Mutating a minibinder against a Fodinibius VapC toxin

The target was a type II toxin-antitoxin system VapC family toxin from Fodinibius.

Target sequence: MSNYVIDASVALKWFIWEEGTEEAHQLLDQLNFFWVPDLFLTEIDAILTKKVRRGELEVSDAFQKRKVFRQLPYKIIPFEEISEFAFHLSTAFPVTFFDATYLAVAVDYEAIFYTADKRLVKGMVDSPFEENIGGLNY

Starting binder: STLTFDEARARHLRHYNEADRFKNEVQAEIRRAAADGDDEELARLLGVLGQVTPFLAGMAESYVERFLN

Co-folded model of the target and the binder:
């Protein structure tokens, strides 16, 4: 089995129906755990609060989803462990620094950064780390 | 961080060596594309080399700073 790094947008599809939710659920059924950078929890809270502010989610429902989300089998990799590598990834390849932290964790732990961002996946084609990133298949 | 100095150094070198092997493969493909007269593939591969070369330079600079003073 491959190890996975999951970004916040994919993880949230497990609890909030969006395009790609069915594919994300298939991944969740196969996971024992996944790796994430520190940024992951910050991004989840940012997404949930934004959905409440836009009227897309009730505050009580958002808080309940937050509690369930915090029970998922993630393992956090400290920022200082990967920050310099992520800096070099982001300056050399077409990835934002935030996405580079996820990619850096994936490279460090010989895992696949699984993302819904097809543009990001395409941007890493023909890079040394092409095998460490993949997208939802939909 | 729970990584020891030696573990962090070994991980950094692994990442460098992976990218360096990739660069060497690209250079071999460049030689083949040039020999075949495939100008489109040659241009593509030179672009790929242009991305990985500064990455390797940055990783080497960080290695000196982090592990060699």
């Amino acid at each position: 089995m491959s190890n996975y790094v999951i970004d916040a947008s994919v993880a949230l599809k497990w609890f909030i129906w969006e395009e790609g939710t069915e594919e994300a659920h298939q991944l969740l059924d196969q996971l024992n755990f996944f790796w994430v950078p520190d940024l992951f929890l910050t991004e989840i809270d940012a997404i949930l609060t934004k959905k409440v502010r836009r009227g897309e989610l009730e505050v009580s429902d958002a808080f309940q989803k937050r509690k369930v989300f915090r029970q998922l089998p993630y393992k956090i990799i400290p920022f200082e462990e990967i920050s310099e590598f992520a800096f070099h990834l982001s300056t050399a390849f077409p990835v934002t620094f935030f996405d580079a932290t996820y990619l850096a964790v994936a490279v460090d732990y010989e895992a696949i950064f699984y993302t819904a961002d097809k543009r990001l996946v395409k941007g890493m084609v023909d890079s040394p780390f092409e095998e460490n990133i993949g997208g939802l298949n939909y | 961080s729970t990584l020891t100095f030696d573990e962090a150094r070994a991980r950094h070198l692994r990442h460098y060596n992976e990218a360096d092997r990739f660069k060497n493969e690209v250079q071999a493909e460049i030689r083949r594309a040039a020999a075949d007269g495939d100008d489109e593939e040659l241009a593509r591969l030179l672009g790929v080399l242009g991305q990985v070369t500064p990455f390797l330079a940055g990783m080497a600079e960080s290695y000196v700073e982090r592990f060699l003073n």

Every structure and outcome here reflects a computed view of the interface, not a laboratory measurement.

Design 1. On a quick pass, F22V seemed to hurt predicted binding greatly relative to the starting binder. F22, on the binder's first helix, had rested against the target loop of D126, S127 and P128. With valine, the complex could not be modelled with confidence. The short, branched side chain probably could not cover the loop as the phenyl ring had.

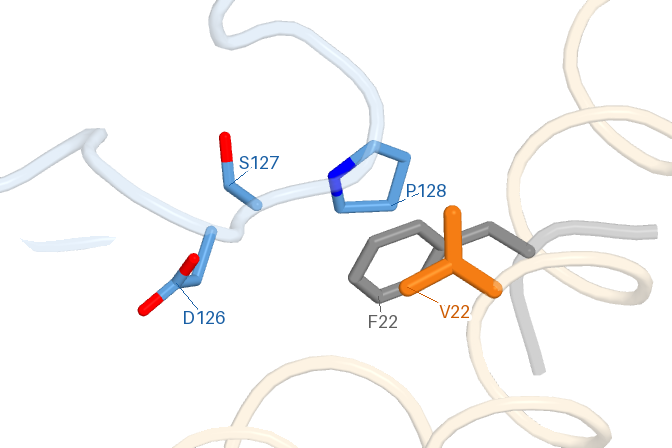
F22V beside target D126, S127 and P128, with the old side chain gray, the new one orange and the target's residues blue. The close-ups each come from a single predicted structure, whose polar contacts are dashed; some don't hold up in repeat predictions, and the text doesn't count them.

Design 2. H15Q was flagged for a large predicted loss of affinity. On the first helix, H15 had lain against target F85, V107 and D108 and hydrogen-bonded to D108. The mutant had no reliable placement. Glutamine can also donate hydrogen bonds, so that ability alone appeared insufficient here.

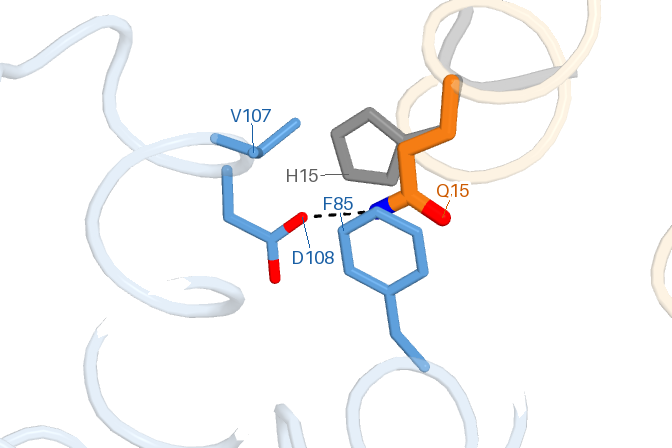
H15Q with target F85, V107 and D108.

Design 3. Following S1T/A19W/F55T, the complex showed severely impaired predicted binding. The binder's terminal S1 had only grazed target P78 and E81, while A19, on the first helix, had touched target P128. F55, on the second helix, had nestled among target F85, H88, L89, A92, F93 and F129. No dependable structure emerged. Shrinking F55 and crowding position 19 were both plausible causes, which this design could not separate.

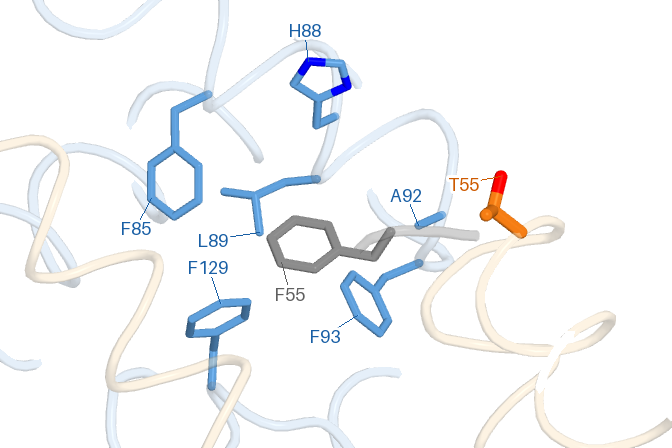
F55T overlaid on the earlier design's pose, with target F85, H88, L89, A92, F93 and F129.

Design 4. At first look, F22I seemed to weaken modelled binding. The ring that had covered target D126, S127 and P128 was gone, and the binder's position became uncertain. Isoleucine cost less than the smaller valine had, suggesting that hydrophobic bulk helped but could not replace a flat aromatic face.

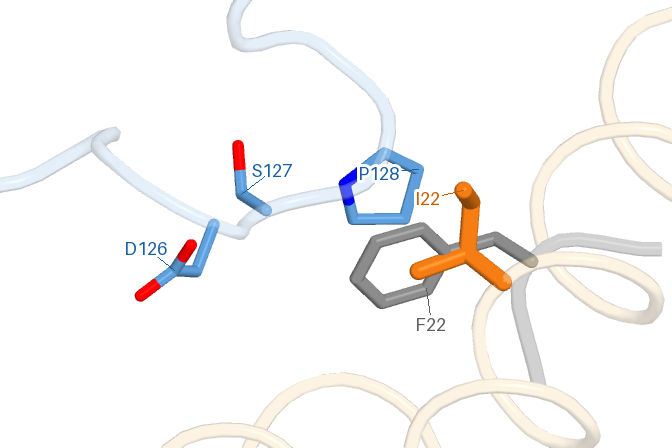
F22I with target D126, S127 and P128.

Design 5. The prediction flagged R14Y for an affinity loss. R14, on the first helix, had formed a salt bridge with target E110 and a hydrogen bond to the backbone of target D108. The tyrosine variant gave no trustworthy arrangement. A neutral ring was presumably a poor substitute for a flexible cation beside these acidic residues.

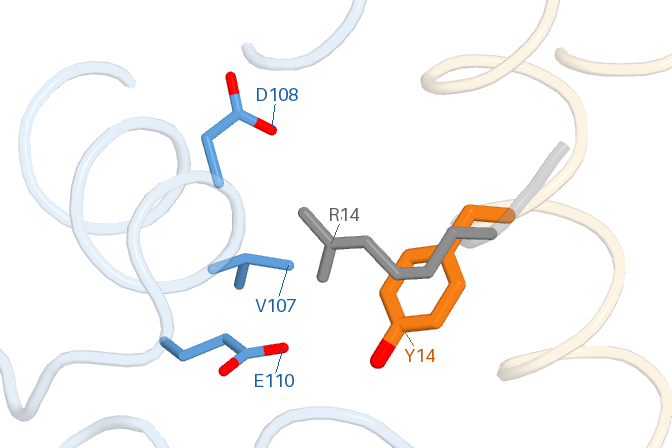
R14Y with target V107, D108 and E110.

Design 6. After R9E, the complex showed improved predicted binding, and this design became the running best. Neither arginine nor glutamate at this first-helix position kept up any contact with the target, so the contacts did not explain the gain. E9 was carried forward.

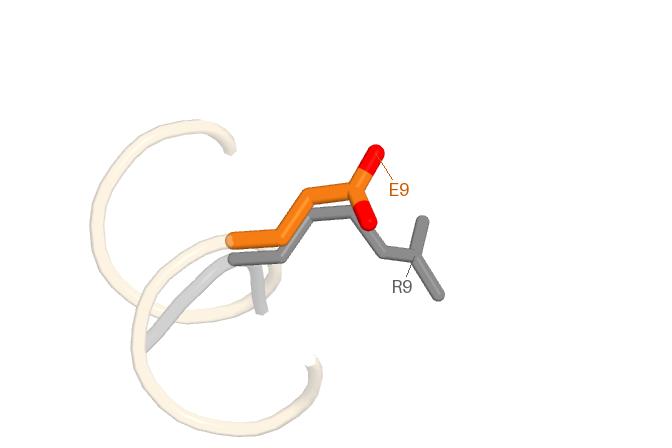
R9E, with no target residue near enough to be drawn.

Design 7. A19I appeared to hurt computed binding and was dropped. Alanine had touched target P128, and isoleucine reached target F129 as well. Elsewhere, the backbone of binder G58 gained a hydrogen bond to target H88. However, binder R14 lost its bond to the backbone of target D108, binder H15 no longer lay against D108, and binder F22 lost touch with target D126. The added bulk may have nudged the first helix out of place.

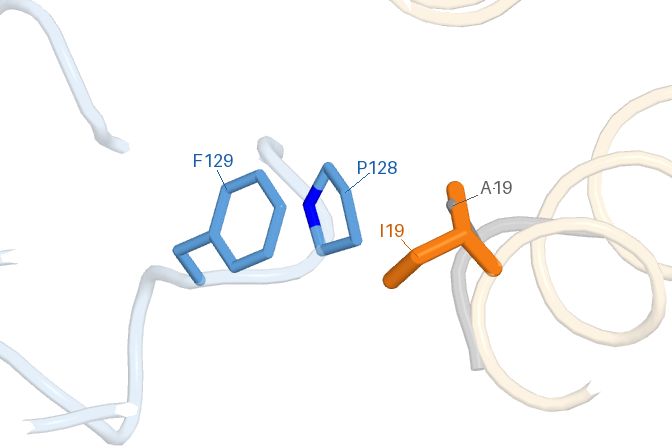
A19I with target P128 and F129.

Design 8. F22H drew a flag for lower expected affinity. Phenylalanine had covered target D126, S127 and P128, whereas histidine left the binding mode unresolved. Histidine is aromatic but smaller and more polar, so the loop seemed to prefer a ring that was also broad and hydrophobic.

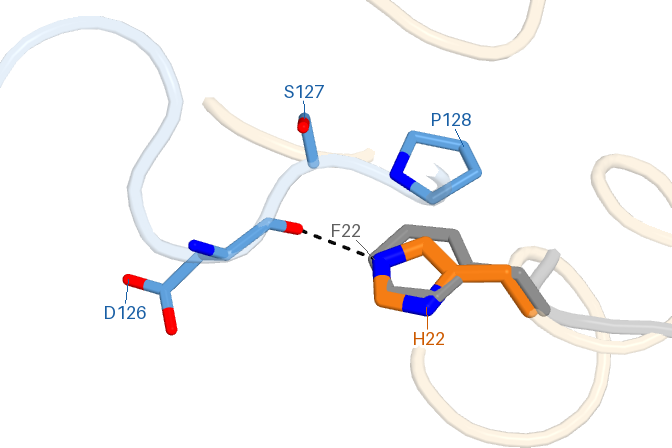
F22H with target D126, S127 and P128.

Design 9. With H15N/F22H/G58A, the modelled complex showed impaired binding. N15 kept the contact with target F85 and the hydrogen bond to D108, but lost histidine's packing against V107 and D108. H22 still touched target S127 and P128, and traded packing against D126 for a hydrogen bond to its backbone. On the second helix, A58 leaned on target H88, which glycine had only brushed. Binder R11 gained contact with target Y109, and binder R14 with target E110 and the V107 backbone, while binder S62 stopped packing against target H88. The new contacts apparently did not repay the lost ones, although F22H was the only mutation also tested alone.

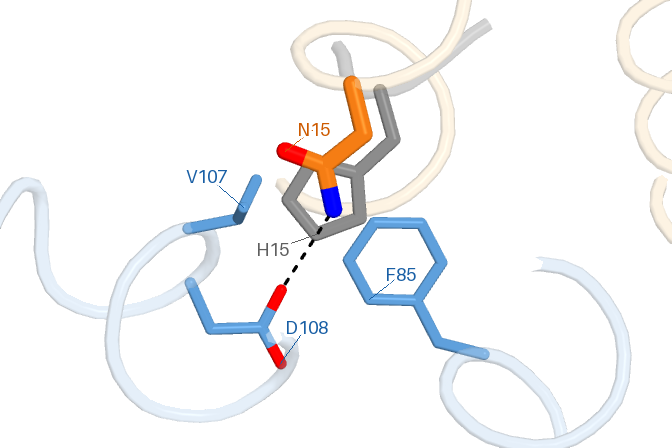
H15N with target F85, V107 and D108.

Design 10. On a quick pass, T2N seemed binding-neutral in the prediction and was not kept. T2, in the binder's opening loop, had made only glancing contact with target E80, and asparagine found no lasting partner. There was probably little to lose at this edge of the interface.

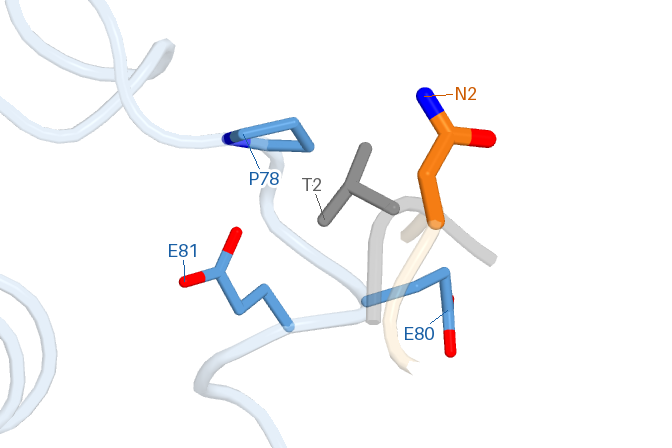
T2N with target P78, E80 and E81.

Design 11. H15R was flagged for a predicted affinity gain and joined R9E in the running best. Arginine still lay against target F85, replaced the hydrogen bond to target D108 with a salt bridge, and hydrogen-bonded to the backbone of target E81. It gave up histidine's packing against target V107 and D108. Binder E18 also came to touch target F129, while binder S62 ceased to pack against target H88. Length and positive charge, which glutamine could not match, likely suited this acidic patch.

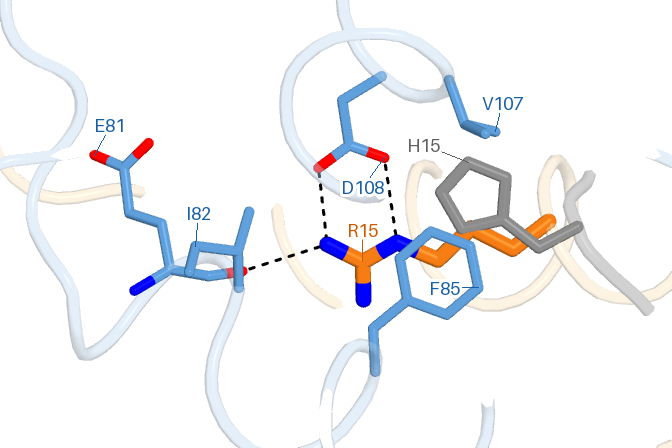
H15R with target E81, I82, F85, V107 and D108.

Design 12. Following S62M, predicted binding was sharply impaired. S62, on the second helix, had hydrogen-bonded to target E84 and H88. Methionine touched both residues but made neither bond. This suggested that a small hydroxyl between polar partners was worth much more than added hydrophobic surface.

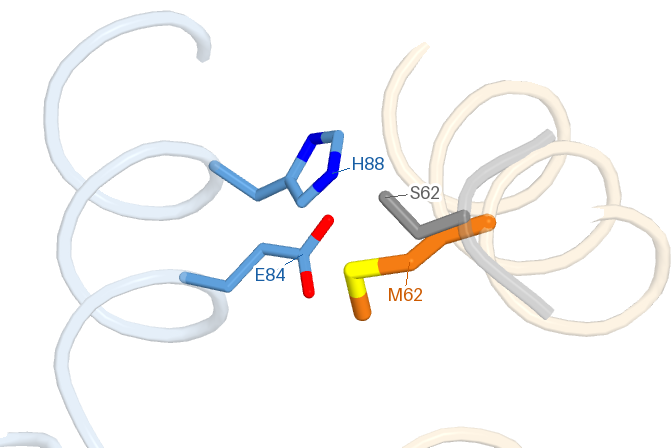
S62M with target E84 and H88.

Design 13. F55T, now on its own, seemed to do great harm to modelled binding. Phenylalanine had filled the largely hydrophobic pocket of target F85, H88, L89, A92, F93 and F129, and the mutant could not be placed reliably. Small, polar threonine probably left that pocket unfilled. This mutation could have sufficed for the loss in design 3, so the effects of S1T and A19W stayed unknown.

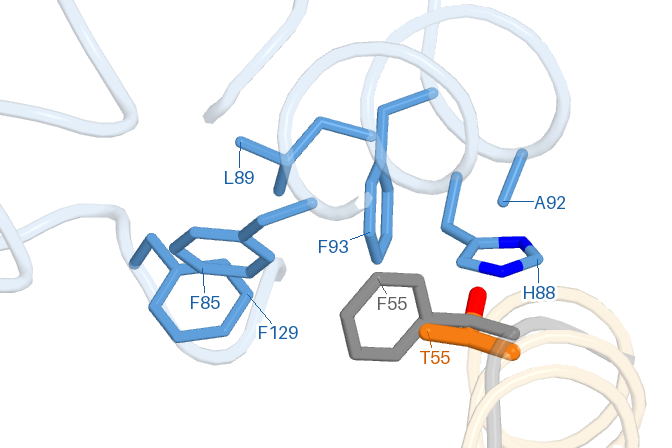
F55T superimposed on the earlier design's pose, with target F85, H88, L89, A92, F93 and F129.

Design 14. The flag on R66Y was a steep drop in computed affinity. R66, near the end of the second helix, had formed a salt bridge with target E84. Tyrosine rested against the same glutamate but offered no opposite charge. As with S62M, mere contact seemed a poor exchange for a polar bond to E84.

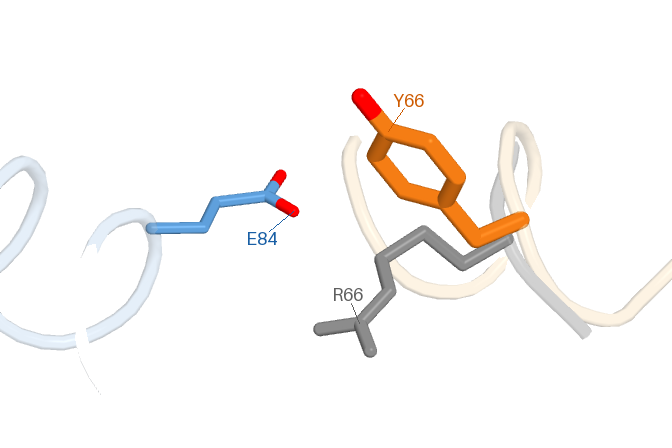
R66Y with target E84.

Design 15. After F55H, the complex showed much weaker predicted binding. Phenylalanine's contacts with target F85, H88, L89, A92, F93 and F129 gave way to an uncertain model. Keeping a ring was not enough, and together with threonine, histidine implied that this pocket needed a large, nonpolar occupant.

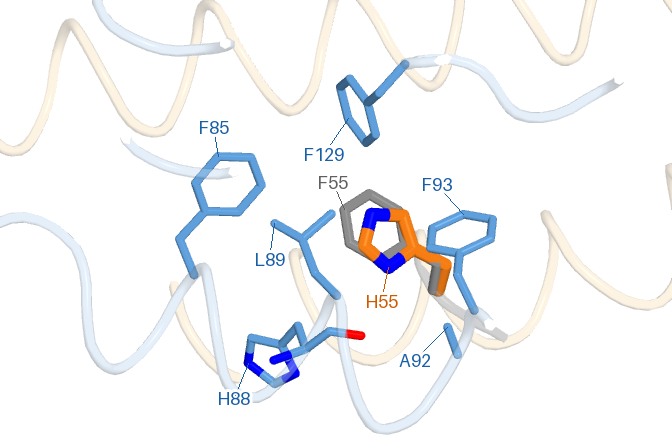
F55H overlaid on the earlier design's pose, with target F85, H88, L89, A92, F93 and F129.

Design 16. At first look, R15E seemed to hurt expected binding badly. Arginine had paired with target D108, bonded to the E81 backbone and lain against F85. The glutamate variant yielded no convincing complex. Reversing the charge probably set up repulsion with D108 and nearby acids, consistent with the gain from H15R.

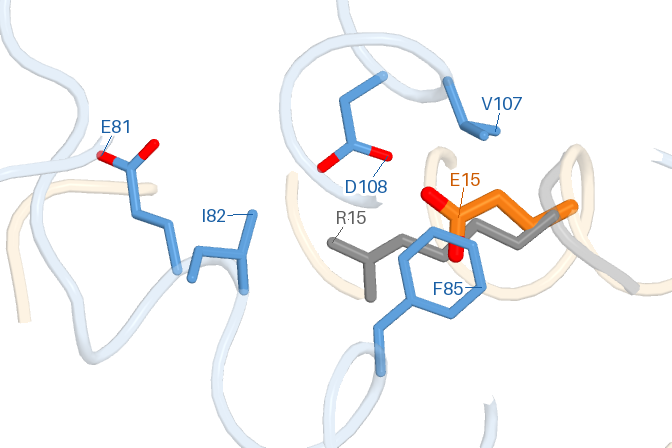
R15E laid over the earlier design's pose, with target E81, I82, F85, V107 and D108.

Design 17. V48T/Q51K/P54F was flagged for a gain in predicted affinity, and all three second-helix mutations entered the running best. T48 touched target D126 as valine had, and K51 lay against target F93 as glutamine had. Proline had made no stable contact, whereas F54 reached target T91 and A92. That new packing, perhaps with the removal of a proline from a helix, offered a plausible explanation, but no design isolated any of the three.

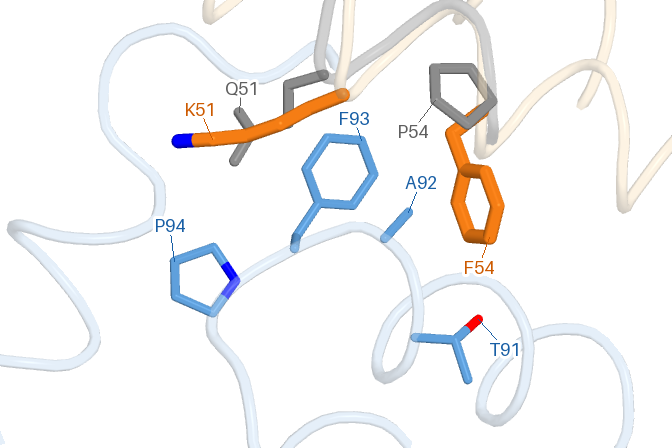
Q51K and P54F with target T91, A92, F93 and P94.

Design 18. Following R14W, modelled binding was heavily impaired. In the running best, R14 had hydrogen-bonded to the backbones of target V107 and D108. With tryptophan, the binder had no well-defined position. Like tyrosine, this rigid ring probably could not reproduce arginine's reach and array of hydrogen-bond donors.

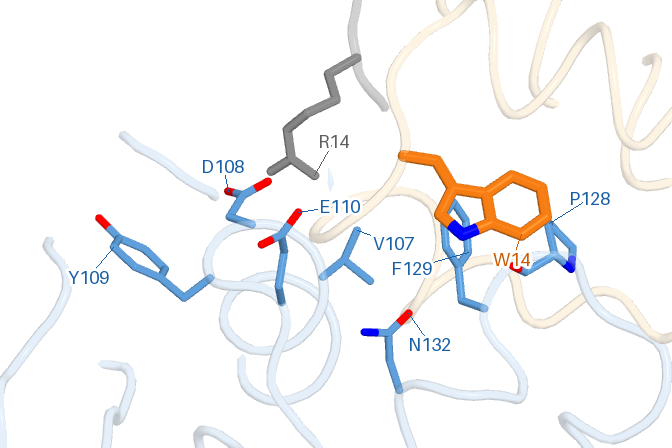
R14W overlaid on the earlier design's pose, with target V107, D108, Y109, E110, P128, F129 and N132.

Design 19. On a quick pass, L3I/F22N/R44E seemed to hurt predicted binding greatly. L3, in the opening loop, had touched target E81, F22 had covered target D126, S127 and P128, and second-helix R44 had formed a salt bridge with D126. The new model was too uncertain to show contacts. Losing the ring and facing D126 with a like charge were both likely costs, though the share of each mutation was unknown.

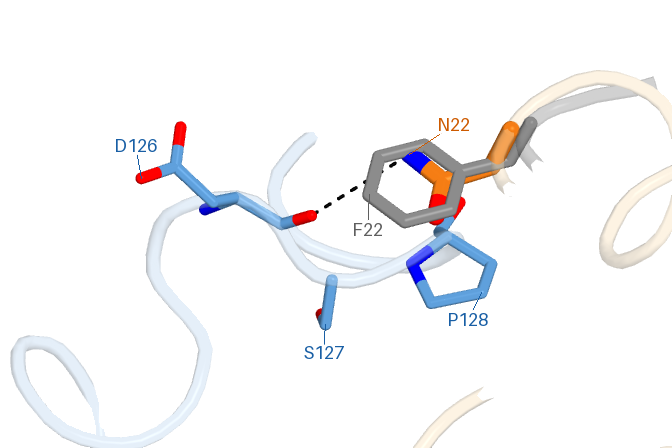
F22N with target D126, S127 and P128.

The best overall was design 17, which carried R9E/H15R/V48T/Q51K/P54F. It was predicted to bind far better than the starting binder, and its interface was modelled with confidence.

Final binder: STLTFDEAEARHLRRYNEADRFKNEVQAEIRRAAADGDDEELARLLGTLGKVTFFLAGMAESYVERFLN

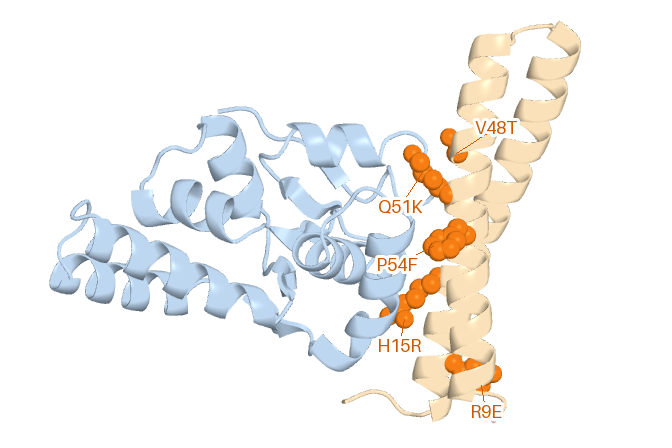
The whole final complex, with the target pale blue, the binder pale orange and the side chains that differ from the start as orange spheres.

For this target, the predictions favored hydrophobic aromatic anchors: binder F55 in the pocket around target F85, L89, F93 and F129, and binder F22 over the target loop from D126 to P128. Binder V52 and M59 packed alongside them but were never varied. Binder F54 extended the contact to target T91 and A92, although it was favored only in company with T48 and K51.

Around that core, the predictions favored positive charges and hydrogen-bond donors facing the target's acidic residues. Arginine was preferred at binder position 15 for target D108, at 66 for target E84, and at 14 for the backbone of target V107 and D108. Serine suited binder position 62, between target E84 and H88. Binder R11 and R44 supplied further salt bridges that were not tested individually, and binder E9 was favored without any lasting target contact.

The predictions argued against smaller or more polar residues at binder positions 22 and 55, aromatic rings at 14 and 66, glutamine or glutamate at 15, and hydrophobic bulk at 19 and 62. Extra packing tended not to pay when it came at the expense of an existing hydrogen bond or salt bridge.